Client: The target is a DUF5678 domain-containing protein from Spirochaetia: MFELENKYYNEHKEEYRKKYLGKHLVIHGNELKGVYDNDGDAFNEAIKTMKPGTFMIKIVTATDEEEIQRFMSRVYVK

The starting design is a 71-residue minibinder: SDEIYYQIALQYKEELEEFLKKAKGDPKLEKLIKENIAVVEELMKTDPKQAAQMGAAYVLFFLQKHPDRFQ

Predicted complex (target, then binder):
């Protein structure tokens, strides 16, 4: 699941780190569907036209290590 | 390692399951939470890192858009 979307992001990663640092991307197939300020807005807009499980949400971070820290931070902050 | 990601994904799945209990009486919201749980469960089998990432995004969506229900 999302192998195509992960490949798409990795191919554009350097460009998107310059353009969209700190933004939340909605990716479906080989296409960037939207750019949002947070996961809530990204998911809310994506489900208007796509079913859950068909689109990937990706936070644009400066490094892969920071990406991991972002999804782990909710666990640690508590 | 994939085990750490699996453990994080499991925690987010359990959080979504708690949200599902809190969503009783709202069939549209229940359906959406169930769909998100199913995505995390499928990803946990094949890509635990992605499962953790999507689980986090789903939990944050519910907290951001329905704070008085899920806080």
């Amino acid at each position: 699941m999302f192998e195509l979307e992960n490949k798409y992001y990795n191919e554009h990663k350097e460009e998107y780190r310059k353009k969209y640092l700190g933004k939340h991307l909605v990716i479906h197939g080989n296409e960037l569907k939207g750019v949002y300020d947070n996961d809530g807005d990204a998911f809310n807009e994506a489900i208007k036209t796509m079913k859950p499980g068909t689109f990937m949400i990706k936070i644009v971070t400066a490094t892969d290590e920071e990406e991991i820290q972002r999804f782990m931070s909710r666990v640690y902050v508590k | 390692s994939d085990e750490i990601y699996y453990q994080i994904a499991l925690q987010y799945k359990e959080e979504l399951e708690e949200f599902l209990k809190k969503a009783k009486g709202d069939p549209k919201l229940e359906k959406l939470i169930k769909e998100n749980i199913a995505v995390v469960e499928e990803l946990m089998k094949t890509d635990p890192k992605q499962a953790a990432q999507m689980g986090a995004a789903y939990v944050l969506f519910f907290l951001q858009k329905h704070p008085d229900r899920f806080q």

Where do they meet?

Consultant: Binder helix 1 lies along the target from Ile68 to Lys78. Helix 2 meets target Met1, Phe43 and Pro52, while helix 3 spans the target's Met56 strand, its Asp39 helix and Phe71. All structures and binding effects here are computed, and confirming them would take experiments.

Client: I'll name edits on the binder and contact partners on the target. Take glutamine 11 to isoleucine, against Val75, with alanine 56 to tyrosine, against Phe71: better binder, worse or equivalent?

Consultant: Better, by prediction, so this candidate becomes the baseline. Ile11 keeps Val75, and Tyr56 reaches Arg70, Phe71 and Arg74. Both plausibly bury more surface, though neither can be credited alone.

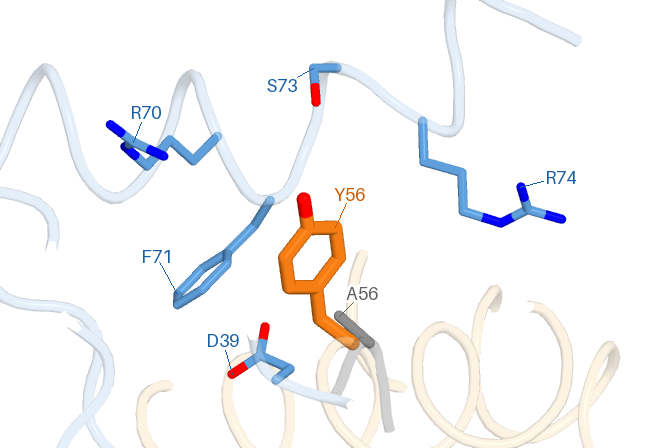
Alanine 56 to tyrosine, with the old side chain gray, the new orange, and target residues including Arg70, Phe71 and Arg74 blue. Dashes in these pictures mark polar contacts in a single prediction; only those that persist from model to model count as bonds in the text.

Client: How would leucine 43 to methionine, resting on Met1 and Phe2, change the interaction?

Consultant: It is predicted to weaken it greatly. No reliable pose emerges, so contacts can't explain why; perhaps leucine's branched shape fits better.

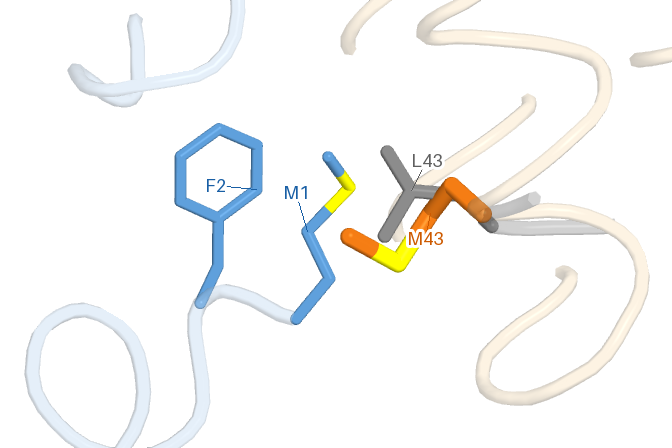
Leucine 43 to methionine beside target Met1 and Phe2.

Client: Should alanine 52 to leucine, on Phe71, with phenylalanine 61 to asparagine, on Gly40, Phe43 and Asn44, bind worse than the baseline?

Consultant: Yes, far worse in the prediction, with no dependable placement. Leucine may crowd a tight spot, or asparagine may sacrifice aromatic packing.

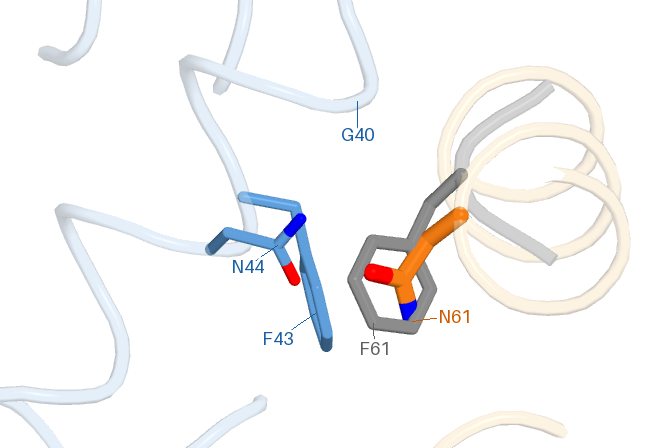
Phenylalanine 61 to asparagine near target Gly40, Phe43 and Asn44.

Client: Evaluate phenylalanine 61 to tyrosine, on that same patch.

Consultant: A better predicted binder, and the new baseline. Tyr61 retains Phe43 and Asn44, while binder Gln64 moves its hydrogen bond from Gly40 to Asp41 and binder Lys65 loses a salt bridge. Those trades don't clearly explain the gain, though a hydroxyl may suit this partly polar patch.

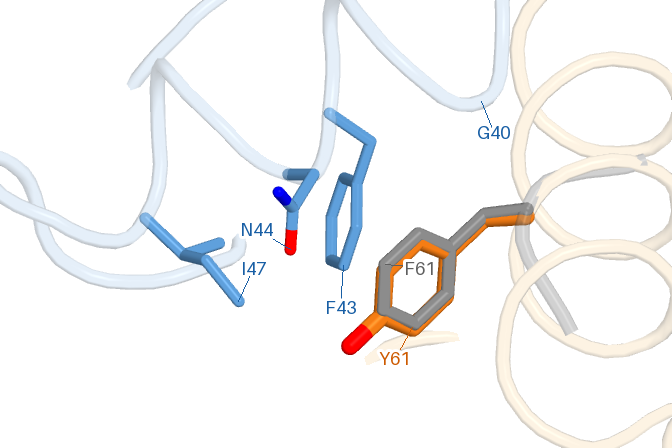
Phenylalanine 61 to tyrosine near target Phe43 and Asn44.

Client: What would tyrosine 12 to phenylalanine with glutamate 15 to glutamine do? Tyr12 hydrogen-bonds to Phe71's backbone, and Glu15 forms salt bridges with Arg74 and Lys78.

Consultant: They should weaken predicted binding sharply. Phe12 lies against Phe71, Arg74 and Val75 without the hydrogen bond, and Gln15 only grazes the target. Losing the negative charge beside two basic residues is a likely cost.

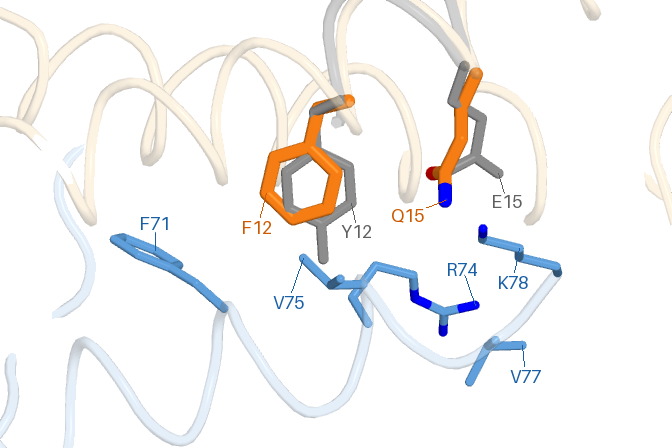
Tyrosine 12 to phenylalanine and glutamate 15 to glutamine near target Phe71, Arg74 and Lys78.

Client: Is isoleucine 8 to phenylalanine, on Phe71 and Met72, expected to bind worse?

Consultant: Yes, the prediction is much worse. The ring adds Val75, but binder Tyr5 and Tyr12 lose hydrogen bonds and Glu15 loses its bridge to Arg74. Its bulk may displace helix 1.

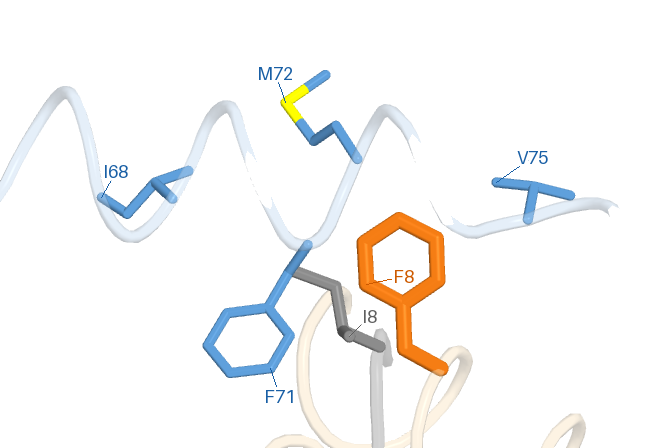
Isoleucine 8 to phenylalanine among target Phe71, Met72 and Val75.

Client: Evaluate tyrosine 12 to phenylalanine, glutamine 53 to glutamate and methionine 54 to glutamine. Tyr12 bonds to Phe71, Gln53 touches Ile57 through Ile59 and Phe71, and Met54 touches Phe2, Met56 and Ile57.

Consultant: Better, as modelled, and all three carry forward. Glu53 forms a salt bridge with Lys58, despite nearby target Glu67. Gln54 keeps Phe2 and Met56 and hydrogen-bonds to Ile57's backbone. These polar pairings may outweigh the bonds given up, including Tyr12's.

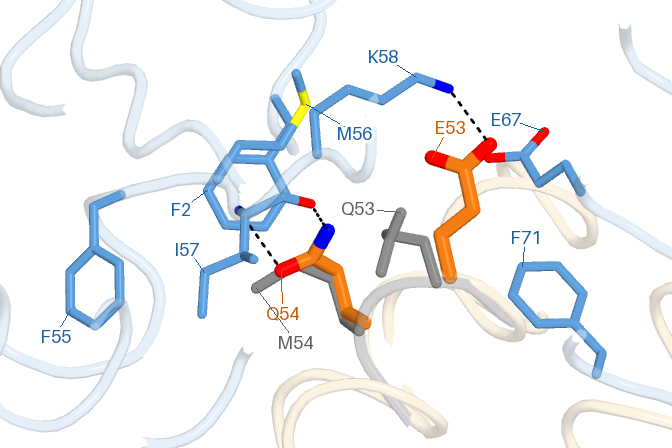
Glutamine 53 to glutamate and methionine 54 to glutamine near target Ile57 and Lys58.

Client: How would valine 39 to isoleucine, on Met1 and Gly53, with leucine 60 to methionine, on Asp39, change binding?

Consultant: They are predicted to strengthen it, and both join the baseline. Ile39 additionally reaches Pro52, while Met60 stays on Asp39. Isoleucine's extra carbon may fill a gap, but its effect isn't isolated.

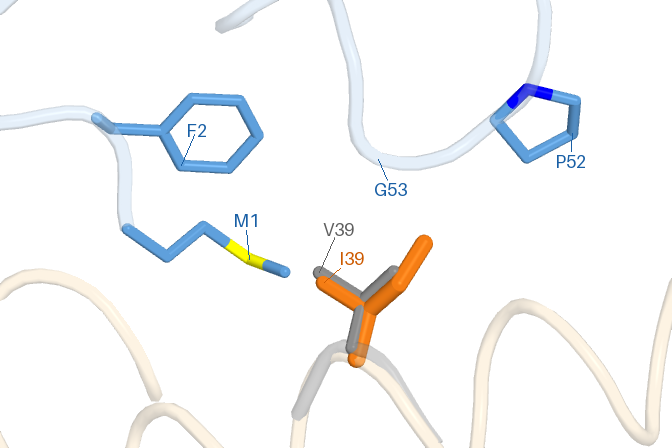
Valine 39 to isoleucine beside target Met1, Pro52 and Gly53.

Client: Should isoleucine 11 to leucine, on Val75, bind worse?

Consultant: No, about the same by prediction, so Ile11 stays. Leucine also covers Val75, suggesting either hydrophobic shape serves.

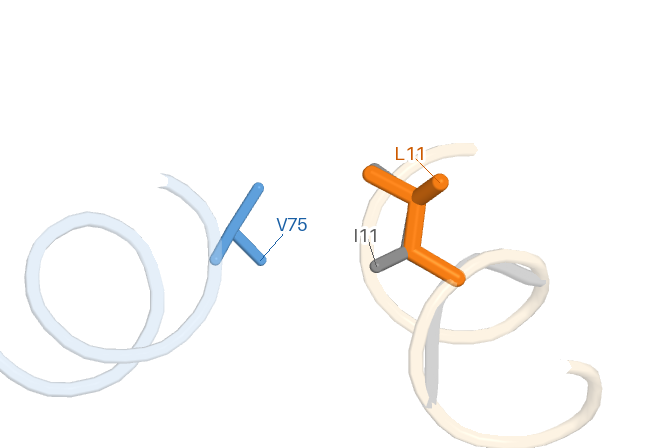
Isoleucine 11 to leucine beside target Val75.

Client: Evaluate tyrosine 5 to valine, on Ile68, with lysine 49 to histidine, where the lysine pairs with Asp64 near target Lys58.

Consultant: Equivalent, as computed, and not kept. Both new side chains make only glancing contact. Relieving repulsion from Lys58 may offset the lost packing and salt bridge.

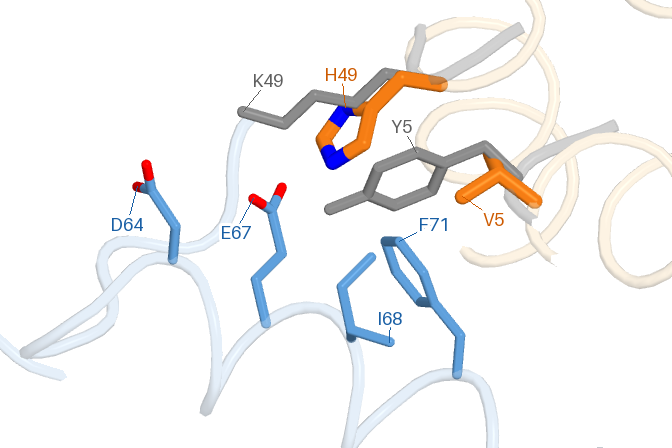
Lysine 49 to histidine and tyrosine 5 to valine near target Asp64, Glu67 and Ile68.

Client: What would phenylalanine 12 to leucine, glutamate 53 to tyrosine and tyrosine 56 to methionine do? Both existing rings touch Phe71 and Arg74, and Glu53 pairs with Lys58.

Consultant: They would weaken modelled binding. Leu12 retains only Val75, Met56 loses Arg70, and Tyr53 replaces the salt bridge with hydrogen bonds to Lys58 and Glu67. Thinner packing and the lost charge pair may both contribute.

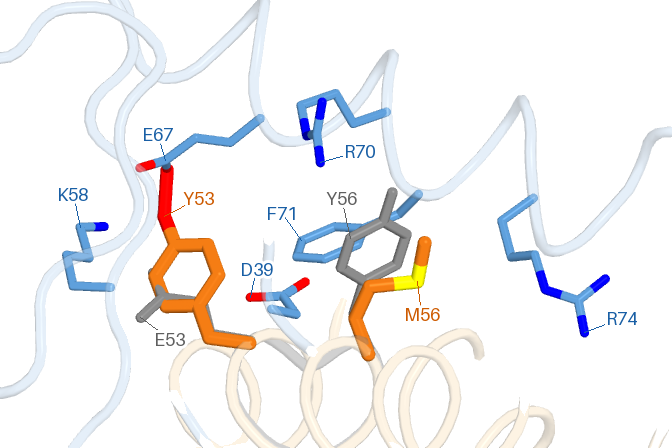
Glutamate 53 to tyrosine and tyrosine 56 to methionine near target Lys58, Arg70 and Phe71.

Client: Should lysine 49 to glutamate, by Asp64, with glutamine 54 to asparagine, on Phe2, Met56 and Ile57, bind worse?

Consultant: Yes, by a wide predicted margin. Glu49 faces the like charges of Asp64 and Glu67, and Asn54 seems too short to hold the backbone hydrogen bond.

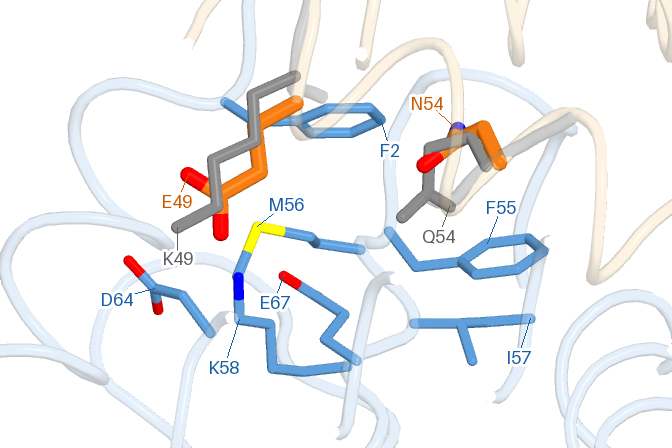
Glutamine 54 to asparagine and lysine 49 to glutamate near target Ile57, Asp64 and Glu67.

Client: Evaluate glutamine 50 to phenylalanine with glutamine 54 to leucine. Both glutamines touch Phe2 and Met56, and they hydrogen-bond to Asn6 and Ile57 respectively.

Consultant: A far worse predicted binder. This candidate has no trustworthy pose to interpret, though neither replacement side chain could make those bonds.

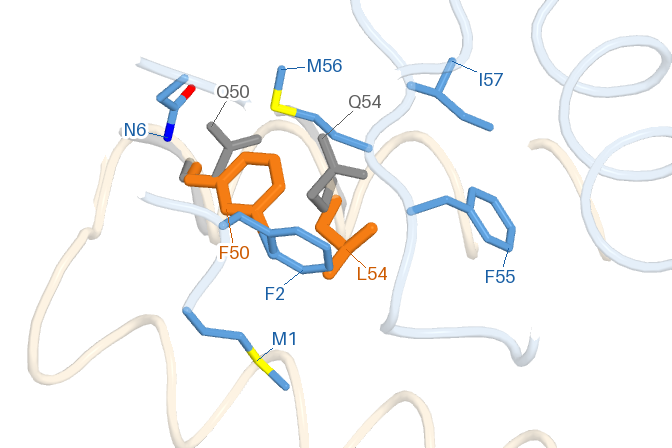
Glutamine 50 to phenylalanine and glutamine 54 to leucine near target Phe2, Asn6 and Ile57.

Client: Ile4 just brushes Ile68. How would isoleucine 4 to leucine change the interaction?

Consultant: Hardly at all, by prediction, so the baseline stands. Leu4 settles against Ile68, but this peripheral contact apparently adds little.

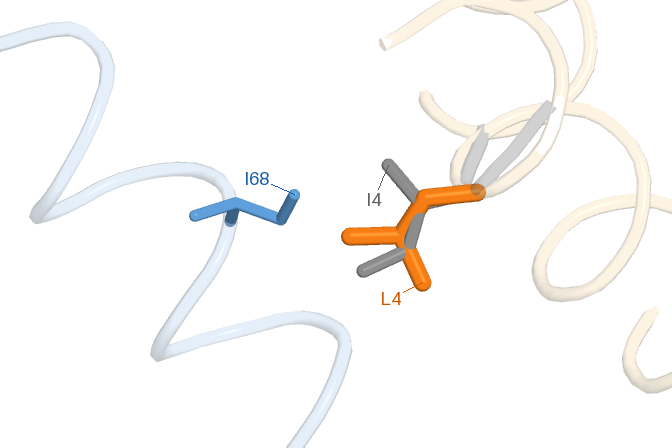
Isoleucine 4 to leucine beside target Ile68.

Client: Should glutamine 54 to valine alone, at Phe2, Met56 and Ile57, bind worse?

Consultant: Yes, predicted binding falls steeply. Val54 keeps only Phe2, and binder helix 2 loses contacts with Pro52 and Phe43. Valine probably lacks the reach to the strand that both methionine and glutamine have.

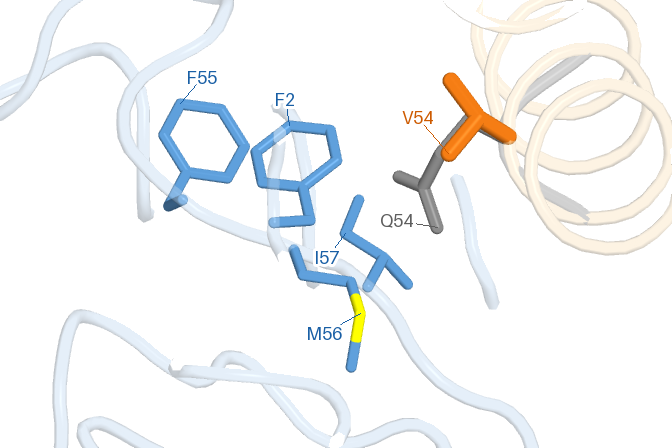
Glutamine 54 to valine near target Phe2, Met56 and Ile57.

Client: Evaluate glutamate 15 to glutamine, at Arg74 and Lys78; leucine 32 to glutamate, on Phe43; and glutamate 35 to methionine, on Pro52.

Consultant: Far worse, as modelled. Met35 keeps Pro52, but Gln15 loses the salt bridge and Glu32 scarcely meets Phe43. Both candidates containing Gln15 fare badly, which implicates that lost charge without proving it responsible.

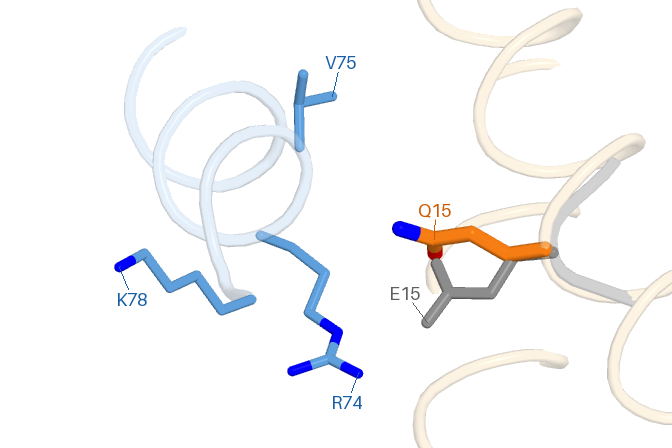
Glutamate 15 to glutamine near target Arg74, Val75 and Lys78.

Client: How would tyrosine 5 to methionine, asparagine 36 to tyrosine and alanine 52 to glycine change binding? The originals touch Ile68, Phe43 and Phe71 respectively.

Consultant: They are expected to weaken it greatly. Met5 moves to Phe71, Tyr36 adds Pro52, and Gly52 loses steady contact. The binder shifts, breaking Glu15's bridge to Arg74. Added bulk at 36 or a glycine loosening helix 3 could be responsible.

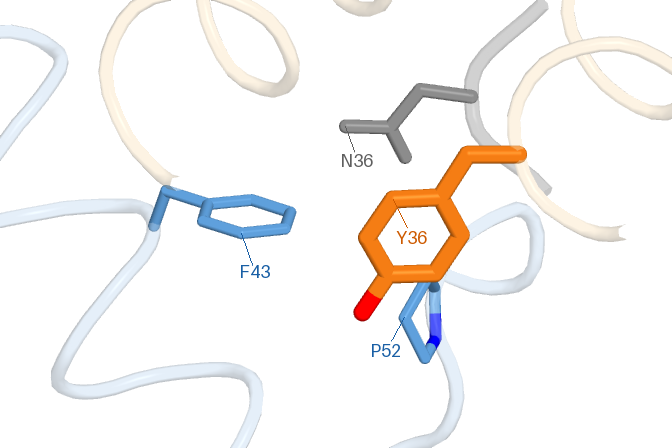
Asparagine 36 to tyrosine beside target Phe43 and Pro52.

Client: Which design comes out best?

Consultant: The one carrying Ile11, Phe12, Ile39, Glu53, Gln54, Tyr56, Met60 and Tyr61. Its modelled interface is confident, and it is predicted to bind far better than the start: SDEIYYQIALIFKEELEEFLKKAKGDPKLEKLIKENIAIVEELMKTDPKQAAEQGYAYVMYFLQKHPDRFQ

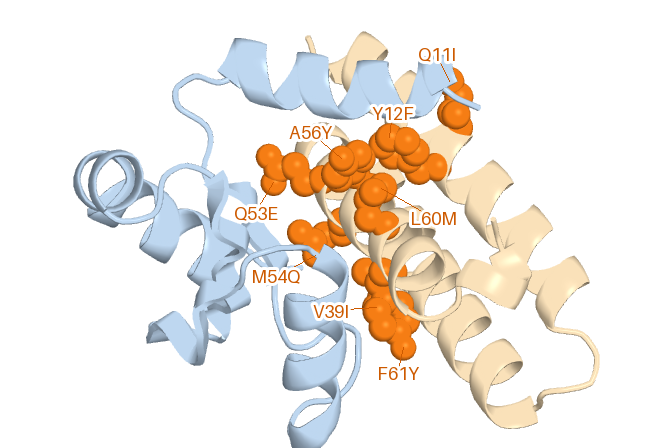
The final complex, with the target pale blue, the binder pale orange and changed side chains as orange spheres.

Client: What does this target want from a binder?

Consultant: The predictions favor aromatic rings at binder positions 12 and 56 around target Phe71 and Arg74, supported by isoleucine at 8, isoleucine or leucine at 11, and alanine at 52. They favor glutamates at 15 and 53, facing target Arg74 and Lys58, and glutamines at 50 and 54 for hydrogen bonds to target Asn6 and Ile57. Branched hydrophobic residues at 39 and 43 suit target Met1, and tyrosine at 61 suits target Phe43.

Single edits argue against a bulky ring at 8, methionine at 43 and a short side chain at 54. Combined edits argue, less certainly, against neutralizing 15, placing acids at 32 or 49, resizing 52 or removing the ring at 61.